# Point Mutations in a Three-Helix Minibinder Against CinA

A phenylalanine on one helix gives this site its character: it offers a large, nonpolar aromatic ring for a binder to cover. It belongs to the damage-inducible protein CinA from Pseudomonadota, and the binder is a 78-residue minibinder. All structures and binding effects described here are computed estimates, not measurements, and would need to be confirmed by experiment.

Target sequence (CinA): MTNENPMQELLQELSKLLIGKNIKLVTVESCTGGLVGKIITDQAGSSGWYESGFITYSNEAKHKLVGVDTQLLESFGAVSEQVASAMAFGACKLFPNCISLSITGIAGPGGGSDEKPVGLVYLSVCYSGHSKTVKCLFDGSRDAVRQSALQKGLDLLNDFLTNLNHV

Starting binder sequence: QAAMTEEQRELEEAFDLFKEVMEEARELIDEGDSEEGLELVERVREELDETFPNAKAYKEMMEYHYEWFVEEADEADQ

The two are predicted to dock like this:
């Protein structure tokens, strides 16, 4: 087991929030390639708070697996606020009692442009009619971008669940 | 800025309207103005259908949020 003490504390806090609220997590990954699901399922007892993970790596997978409308993909591209929001919503529709986290971005080293540079990542969280989508620009290598997206996704989930005290 | 098609512009405007109104409606419901919040959501549902007929990509998202707003409005009024 790799030593991820700050990550471990965040995962432990997340599990307590989810179990305490009787909510499970569903993830919809693209640029992170399954990293989030891997880190979560490394945790003993994660089946008590983790429902499922989708790796929607292609546009067709985003449409087929979590129902992202093709108009959004064609109009804004996969790395956009609109598609990140739709990915998280699609998972919540499939799993109404779950909180969802979606991640779509450009981990690099290629694939960026002036409008959408390498390191651009959108994350979205959805639960019970509540949602939040954030735009991030991360530095570094492909792995650094993916690790930063993982960290940000876990932080976003913890903040979101903490602010749901009257759910 | 890259040139956008008319369809892209309409979808972007519809998305911005959807986001802005849902946030405002949530604030109203949270503050105890549940009737006003629900009226706002209902008016925007009608506007999206009339003004942005090609914005059906957001139809399921709108209906999902509307159903939850109704439930939360009932709870907030208790």
């Amino acid at each position: 087991m790799t030593n991820e003490n700050p990550m471990q504390e965040l995962l432990q806090e997340l599990s307590k929030l989810l179990i305490g609220k009787n909510i499970k997590l569903v993830t919809v990954e693209s640029c992170t390639g399954g990293l989030v699901g891997k880190i979560i399922t490394d945790q003993a007892g994660s089946s008590g708070w983790y429902e499922s993970g989708f790796i929607t790596y292609s546009n067709e997978a985003k449409h087929k697996l979590v129902g992202v409308d093709t108009q959004l993909l064609e109009s804004f591209g996969a790395v956009s606020e609109q598609v990140a929001s739709a990915m998280a919503f699609g998972a919540c529709k499939l799993f109404p009692n779950c909180i969802s986290l979606s991640i779509t971005g450009i981990a690099g080293p290629g694939g960026g442009s002036d409008e959408k540079p390498v390191g651009l990542v959108y994350l979205s969280v959805c639960y019970s009619g509540h949602s939040k989508t954030v735009k991030c620009l991360f530095d570094g290598s492909r792995d650094a971008v993916r690790q930063s997206a993982l960290q940000k996704g876990l932080d976003l989930l913890n903040d979101f669940l903490t602010n749901l005290n009257h759910v | 800025q890259a040139a956008m098609t008319e369809e892209q512009r309409e979808l972007e405007e519809a998305f911005d309207l959807f986001k802005e109104v849902m946030e405002e409606a949530r604030e109203l419901i949270d503050e105890g103005d549940s009737e006003e919040g629900l009226e706002l959501v209902e008016r925007v549902r009608e506007e999206l259908d009339e003004t942005f007929p090609n914005a059906k990509a957001y139809k399921e998202m709108m209906e999902y949020h509307y159903e939850w707003f109704v439930e939360e409005a009932d709870e907030a009024d208790q």

The phenylalanine is target Phe89. In the starting model, binder residues Glu60, Met61 and Tyr64 on helix 3 covered it, and Glu60 also formed a salt bridge with target Lys93. Helix 1 of the binder ran along target residues Gln71 to Ser85, where Phe15 lay against Glu81, Gln82 and Ser85 and Lys19 paired with Glu81. At the far end, binder Arg26, His65 and Trp68 met a strand and loop around target Ser128, Gly129 and His130. Each mutation below was made in the best design up to that point, called the template.

## Arg26Leu

Against the template, Arg26Leu was predicted to leave the binder essentially unchanged, and the template was kept. Arg26, on helix 1, had hydrogen-bonded through its side chain to His130 and to the backbone of Gly129, while also lying against His130. Leu26 kept only the contact with His130. Leucine cannot form those hydrogen bonds, so they probably contributed little net benefit in this model.

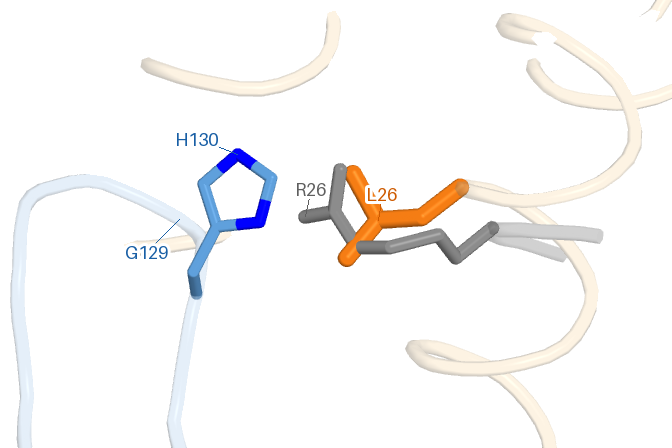
Close-up of Arg26Leu near target Gly129 and His130, with the old side chain in gray, the new one in orange and the target's residues in blue. Dashes in these pictures mark polar contacts in a single prediction; a bond that most other predictions lack is treated as absent in the text.

## Glu7Leu

The effect of Glu7Leu on binding was predicted to be positive, and the mutant became the template. Glu7, near the start of helix 1, had hydrogen-bonded to target Gln71; Leu7 made only marginal contact with Gln71 and Ser75. Elsewhere, binder Ala57 gained contact with Gln71, including a hydrogen bond from its own backbone, while Gln8 lost its hydrogen bond to the backbone of Ser75. This mix of gains and losses does not clearly explain the improvement.

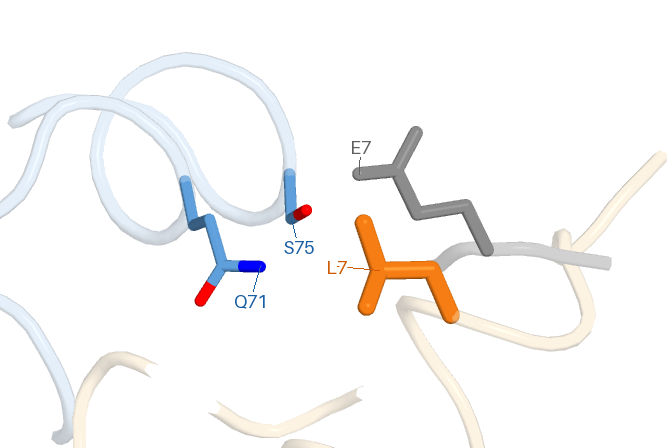
Close-up of Glu7Leu with target Gln71 and Ser75.

## Ala57Ser

Ala57Ser was predicted to be worse than the template, which was retained. Ala57, on helix 3, had nestled against target Asp69, Gln71 and Leu72, with its backbone hydrogen-bonded to Gln71. The mutant complex was not modelled confidently enough to say which contacts survived. The change is small, adding one hydroxyl group, and the contacts give no firm reason for the result.

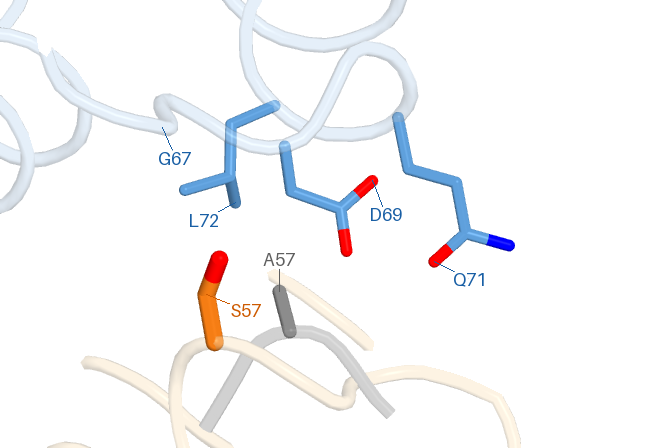
Close-up of Ala57Ser with target Gly67, Asp69, Gln71 and Leu72.

## Met61Ser

The predicted binding outlook for Met61Ser was negative, so the template stood. Met61, on helix 3, had covered part of target Phe89. Ser61 still touched that ring, but binder Trp68 lost a hydrogen bond to target Ser128. A likely reason is that serine, being short and polar, covers an aromatic ring less well than methionine does.

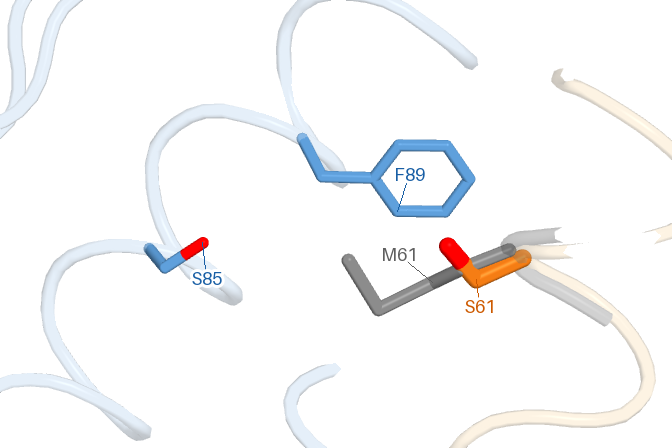
Close-up of Met61Ser with target Ser85 and Phe89.

## Phe69Ser

The Phe69Ser variant, modelled with the target, was seemingly a much weaker binder, and it was not carried forward. Phe69, on helix 3, had made only a slight contact with target Gly129. With Ser69, the prediction no longer placed the binder reliably. So large an effect from so small a contact suggests that the phenylalanine matters mainly within the binder, perhaps by supporting its fold.

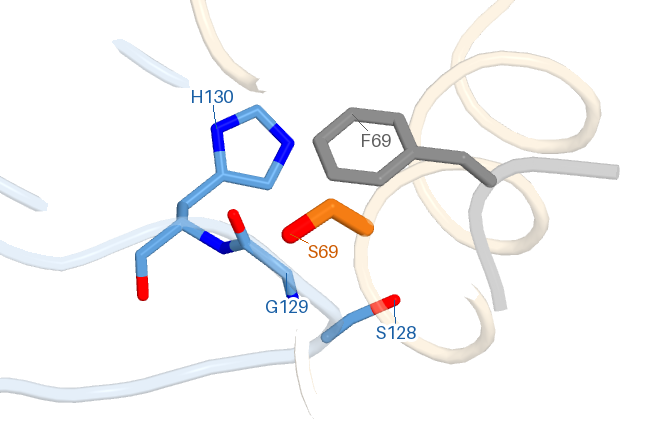
Close-up of Phe69Ser, laid onto the earlier design's pose, with target Ser128, Gly129 and His130.

## Glu72Pro

Against the template, Glu72Pro was predicted to leave a far poorer binder, and the template did not change. Glu72, toward the end of helix 3, had hydrogen-bonded to target Ser128. No dependable arrangement was predicted for the proline variant. Proline disfavors helix and also removes the glutamate side chain; either could be responsible, and this mutation does not separate them.

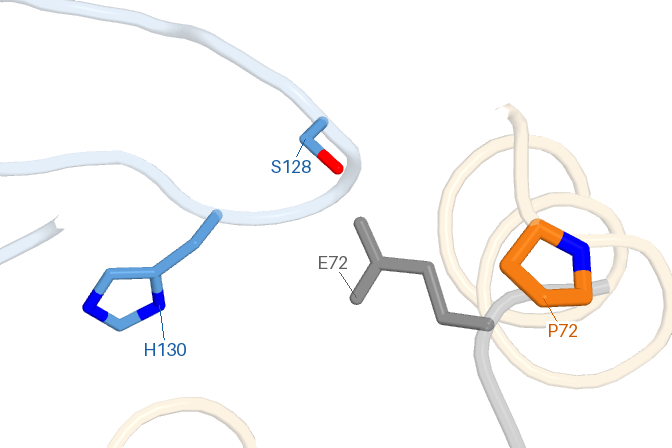
Close-up of Glu72Pro with target Ser128 and His130.

## Phe69Ala

The effect of Phe69Ala on binding was predicted to be strongly negative, leaving the template in place. The mutation returned to the helix 3 position that had touched Gly129 only lightly, this time with a small nonpolar side chain. Again the placement of the complex was unreliable. Because alanine is nonpolar and suits helices, the added polarity of serine cannot be the whole explanation; loss of the large aromatic ring fits both variants.

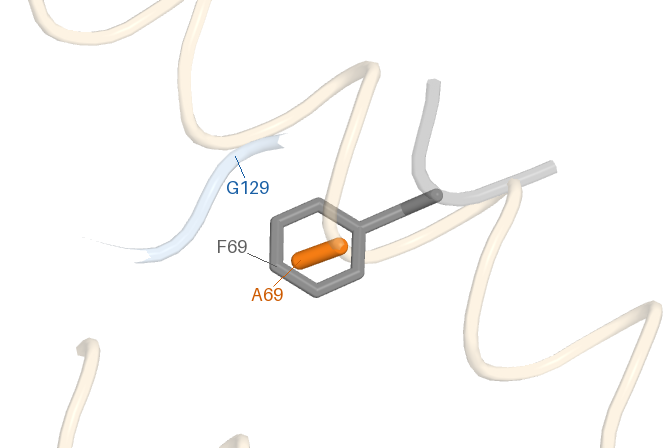
Close-up of Phe69Ala with target Gly129.

## Ala57Gln

Ala57Gln was predicted to be far better than the template, and it became the new one. Ala57 had offered a small surface to Asp69, Gln71 and Leu72 and a backbone hydrogen bond to Gln71. The longer Gln57 side chain instead hydrogen-bonded to the backbone of target Gly67 and Asp69 and lay against Val68 and Asp69. Binder Phe18 and Met22 also gained contacts at Ser131 and at Gly129 and His130, while Asn54 lost its backbone hydrogen bond to Gln71 and His65 lost contact with Phe89. The likely advantage is a side chain long and polar enough to engage the exposed loop backbone.

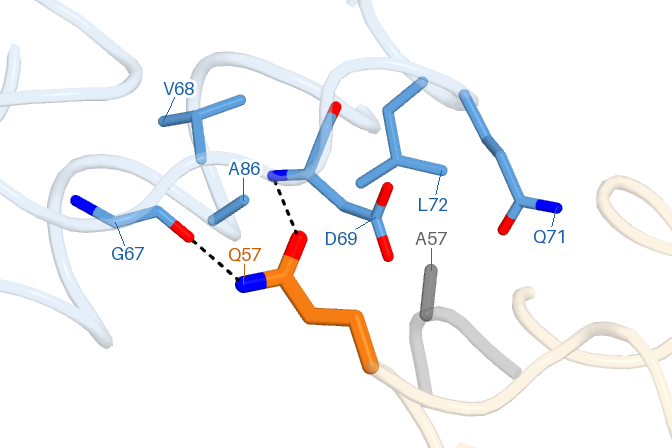
Close-up of Ala57Gln with target Gly67, Val68, Asp69, Gln71, Leu72 and Ala86.

## Met22Tyr

The predicted binding outlook for Met22Tyr was strongly negative, and the template was kept. Met22, on helix 1, had rested against target Gly129, His130 and Ser131. Tyr22 touched the same three residues and added hydrogen bonds to their backbone, yet Phe18 lost its contact with Ser131. The local contacts alone would not have foretold this result; the greater bulk of tyrosine may have been poorly accommodated.

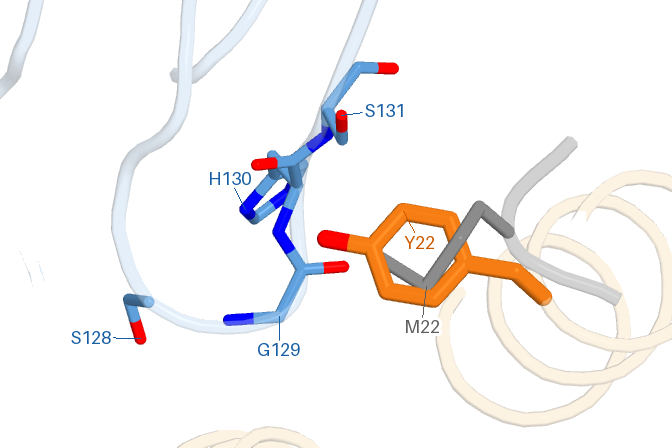
Close-up of Met22Tyr with target Ser128, Gly129, His130 and Ser131.

## Arg26Gln

The Arg26Gln variant, modelled with the target, was seemingly a far weaker binder, so the template remained. Arg26 now lay against His130, and Gln26 kept that contact while adding a hydrogen bond to the same residue. His65 also gained a hydrogen bond to the backbone of Ser128, but Phe18 and Met22 lost contacts with Ser131, Gly129 and His130. Loss of positive charge is not a sufficient explanation, since Arg26Leu had looked neutral in the starting design. The cause is unresolved.

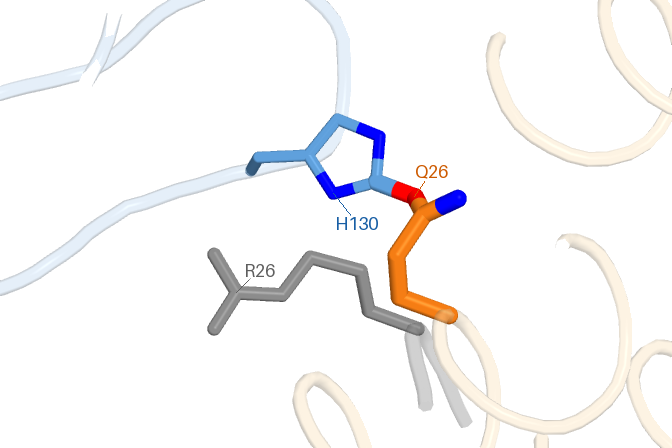
Close-up of Arg26Gln with target His130.

## Lys19Pro

Against the template, Lys19Pro was predicted to leave a far poorer binder, and it was set aside. Lys19, within helix 1, had formed a salt bridge with target Glu81. The variant had no trustworthy predicted placement. Proline both removes the positive charge and disfavors helix, so the result cannot be assigned to the lost salt bridge alone.

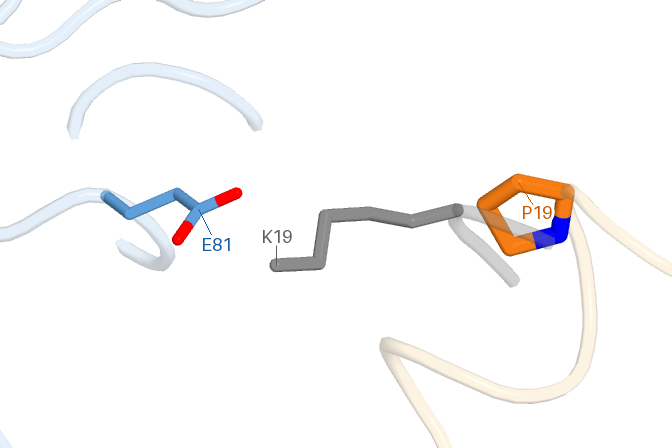
Close-up of Lys19Pro with target Glu81.

## His65Tyr

The effect of His65Tyr on binding was predicted to be negative, and the template carried on. His65, on helix 3, had touched Gly129 and hydrogen-bonded to its backbone; Tyr65 kept the contact but not the hydrogen bond. Tyr64 gained contact with target Lys93, while Phe18 and Met22 lost theirs with Ser131, Gly129 and His130. The missing hydrogen bond may be part of the reason, along with the larger size of tyrosine.

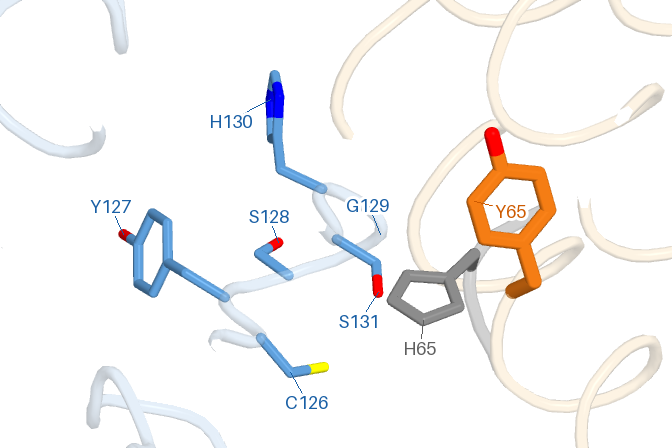
Close-up of His65Tyr with target Cys126, Tyr127, Ser128, Gly129, His130 and Ser131.

## Gln57Glu

Gln57Glu was predicted to be far worse than the template, which was therefore retained. Gln57 had hydrogen-bonded to the backbone of Gly67 and Asp69. Glu57 kept only the bond at Asp69 and shifted its other contacts from Val68 and Asp69 to Asp69 and Leu72. Phe18 and Met22 also lost contacts at His130 and Ser131. Glutamate is nearly the same size as glutamine but negatively charged, so repulsion from target Asp69 is a likely cause.

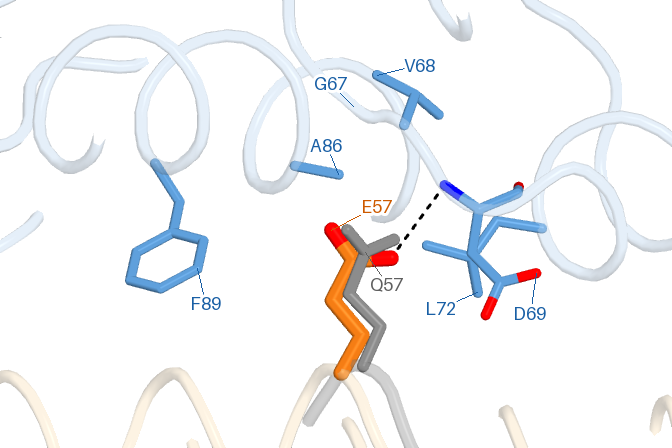
Close-up of Gln57Glu with target Gly67, Val68, Asp69, Leu72, Ala86 and Phe89.

## Trp68Ser

The predicted binding outlook for Trp68Ser was strongly negative, and the template was unchanged. Trp68, on helix 3, had spread against target Ser128. Ser68 still reached that residue, but Phe18 and Met22 lost their contacts with Ser131, Gly129 and His130. The likely reason is the loss of a large aromatic surface, which serine cannot replace.

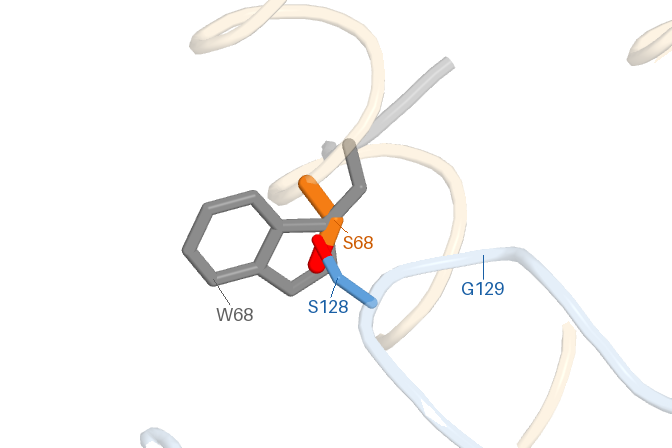
Close-up of Trp68Ser with target Ser128 and Gly129.

## Phe15Met

The Phe15Met variant, modelled with the target, was seemingly a much weaker binder, and the template stood. Phe15, on helix 1, had lain against Glu81, Gln82 and Ser85; Met15 kept the first two contacts and lost Ser85. Met61 gained contact with Ala86, but Phe18 and Met22 lost Ser131 and Gln57 lost Val68. Since methionine is also nonpolar, the flat aromatic ring itself may be what suits this spot.

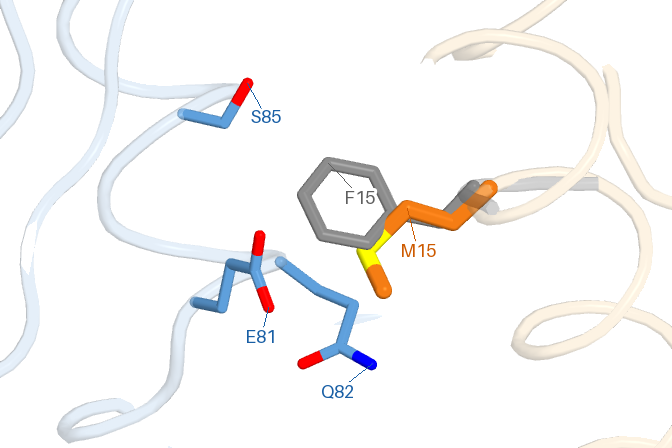
Close-up of Phe15Met with target Glu81, Gln82 and Ser85.

## Met61Ala

Against the template, Met61Ala was predicted to leave a far poorer binder, and it was not adopted. Ala61 still touched Phe89, as Met61 had, while Phe18 and Met22 lost contacts with His130 and Ser131. Alanine is nonpolar, so polarity cannot account for this loss as it might have for Met61Ser. Reduced size is the explanation that fits both.

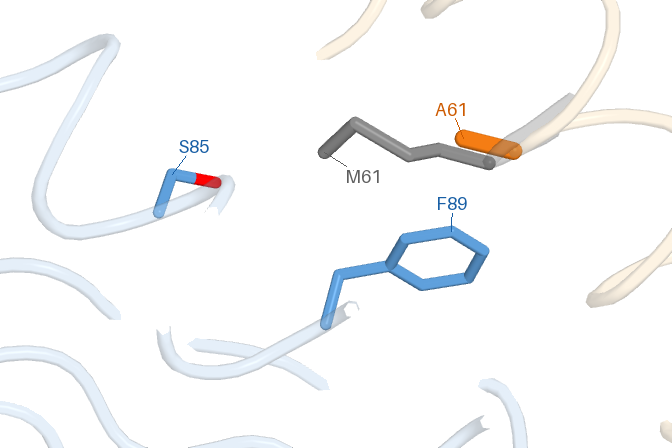
Close-up of Met61Ala with target Ser85 and Phe89.

## Phe15Asp

The effect of Phe15Asp on binding was predicted to be strongly negative, so the template was kept. Asp15 lost the contacts of Phe15 with Gln82 and Ser85 and placed a negative charge near target Glu81. Phe18 and Met22 also lost contacts with Ser131, Gly129 and His130. Loss of the aromatic ring, as in Phe15Met, was probably compounded here by repulsion between like charges.

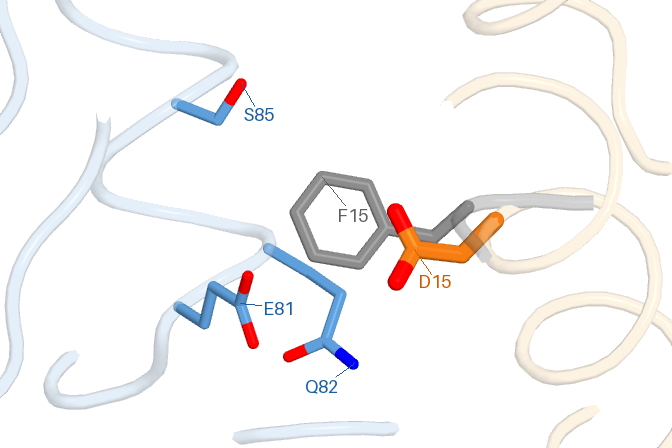
Close-up of Phe15Asp with target Glu81, Gln82 and Ser85.

## Tyr58Phe

Tyr58Phe was predicted to be better than the template, and it was carried forward. Tyr58, on helix 3, had rested against target Leu72; Phe58 kept that contact and added Gln82. His65 gained contact with His130, whereas Leu11 lost Gln71, Met22 lost Gly129, and Asp16 came near Glu81, which has the same charge. The change removes only a hydroxyl group, so a less polar ring against Leu72 is a plausible reason for the gain.

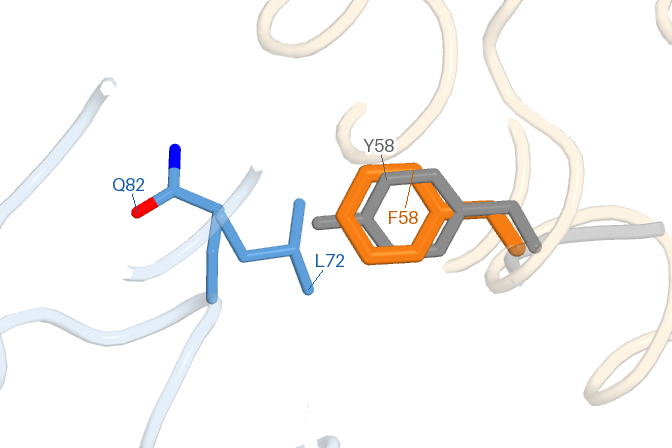
Close-up of Tyr58Phe with target Leu72 and Gln82.

## The Resulting Design

The best design carried Glu7Leu + Ala57Gln + Tyr58Phe and was predicted to bind far better than the starting design, with a confidently modelled interface.

Final binder sequence: QAAMTELQRELEEAFDLFKEVMEEARELIDEGDSEEGLELVERVREELDETFPNAKQFKEMMEYHYEWFVEEADEADQ

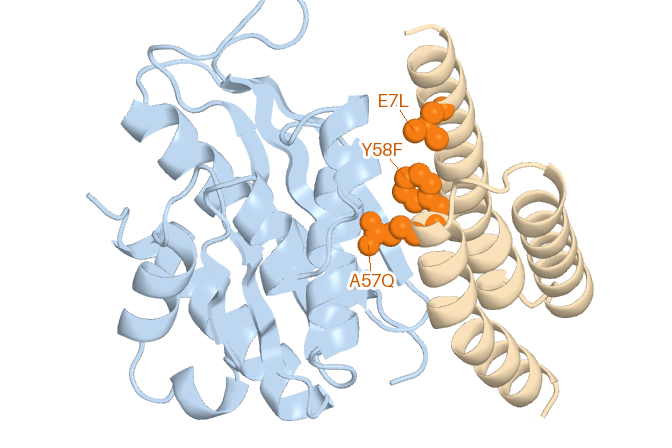
The whole final complex, with the target in pale blue, the binder in pale orange and the side chains that differ from the start as orange spheres.

## What This Target Wants From a Binder

The predictions favor two binder helices that divide the site between them. On helix 3, position 61 needs a side chain with the reach of methionine to cover target Phe89; serine and alanine both fell short. Position 58 favored phenylalanine over tyrosine beside Leu72. Position 57 favored glutamine, whose neutral side chain can hydrogen-bond to the loop backbone at Gly67 and Asp69. Alanine and serine there scored lower, and glutamate brought a negative charge close to Asp69.

On helix 1, position 15 needs an aromatic ring against Glu81, Gln82 and Ser85, and an acid there is especially unsuitable on chemical grounds. Lys19 is well matched to Glu81, though only proline was tried in its place, so the value of the salt bridge itself remains untested. The salt bridge between binder Glu60 and target Lys93 was never tested either.

Around Ser128 to Ser131, the predictions favor keeping tryptophan at 68, histidine at 65 and methionine at 22. Added hydrogen bonds did not rescue tyrosine at 22 or glutamine at 26. Position 26 remains uncertain, because leucine looked neutral in the starting design while glutamine looked far worse in a later one. Phe69 should stay large and aromatic despite its slight contact with the target.

The patterns to avoid are negative charge beside Asp69 or Glu81, shortened side chains at 61 and 68, and proline within the binding helices. Leucine at position 7 was favored over glutamate, but for reasons the contacts do not settle.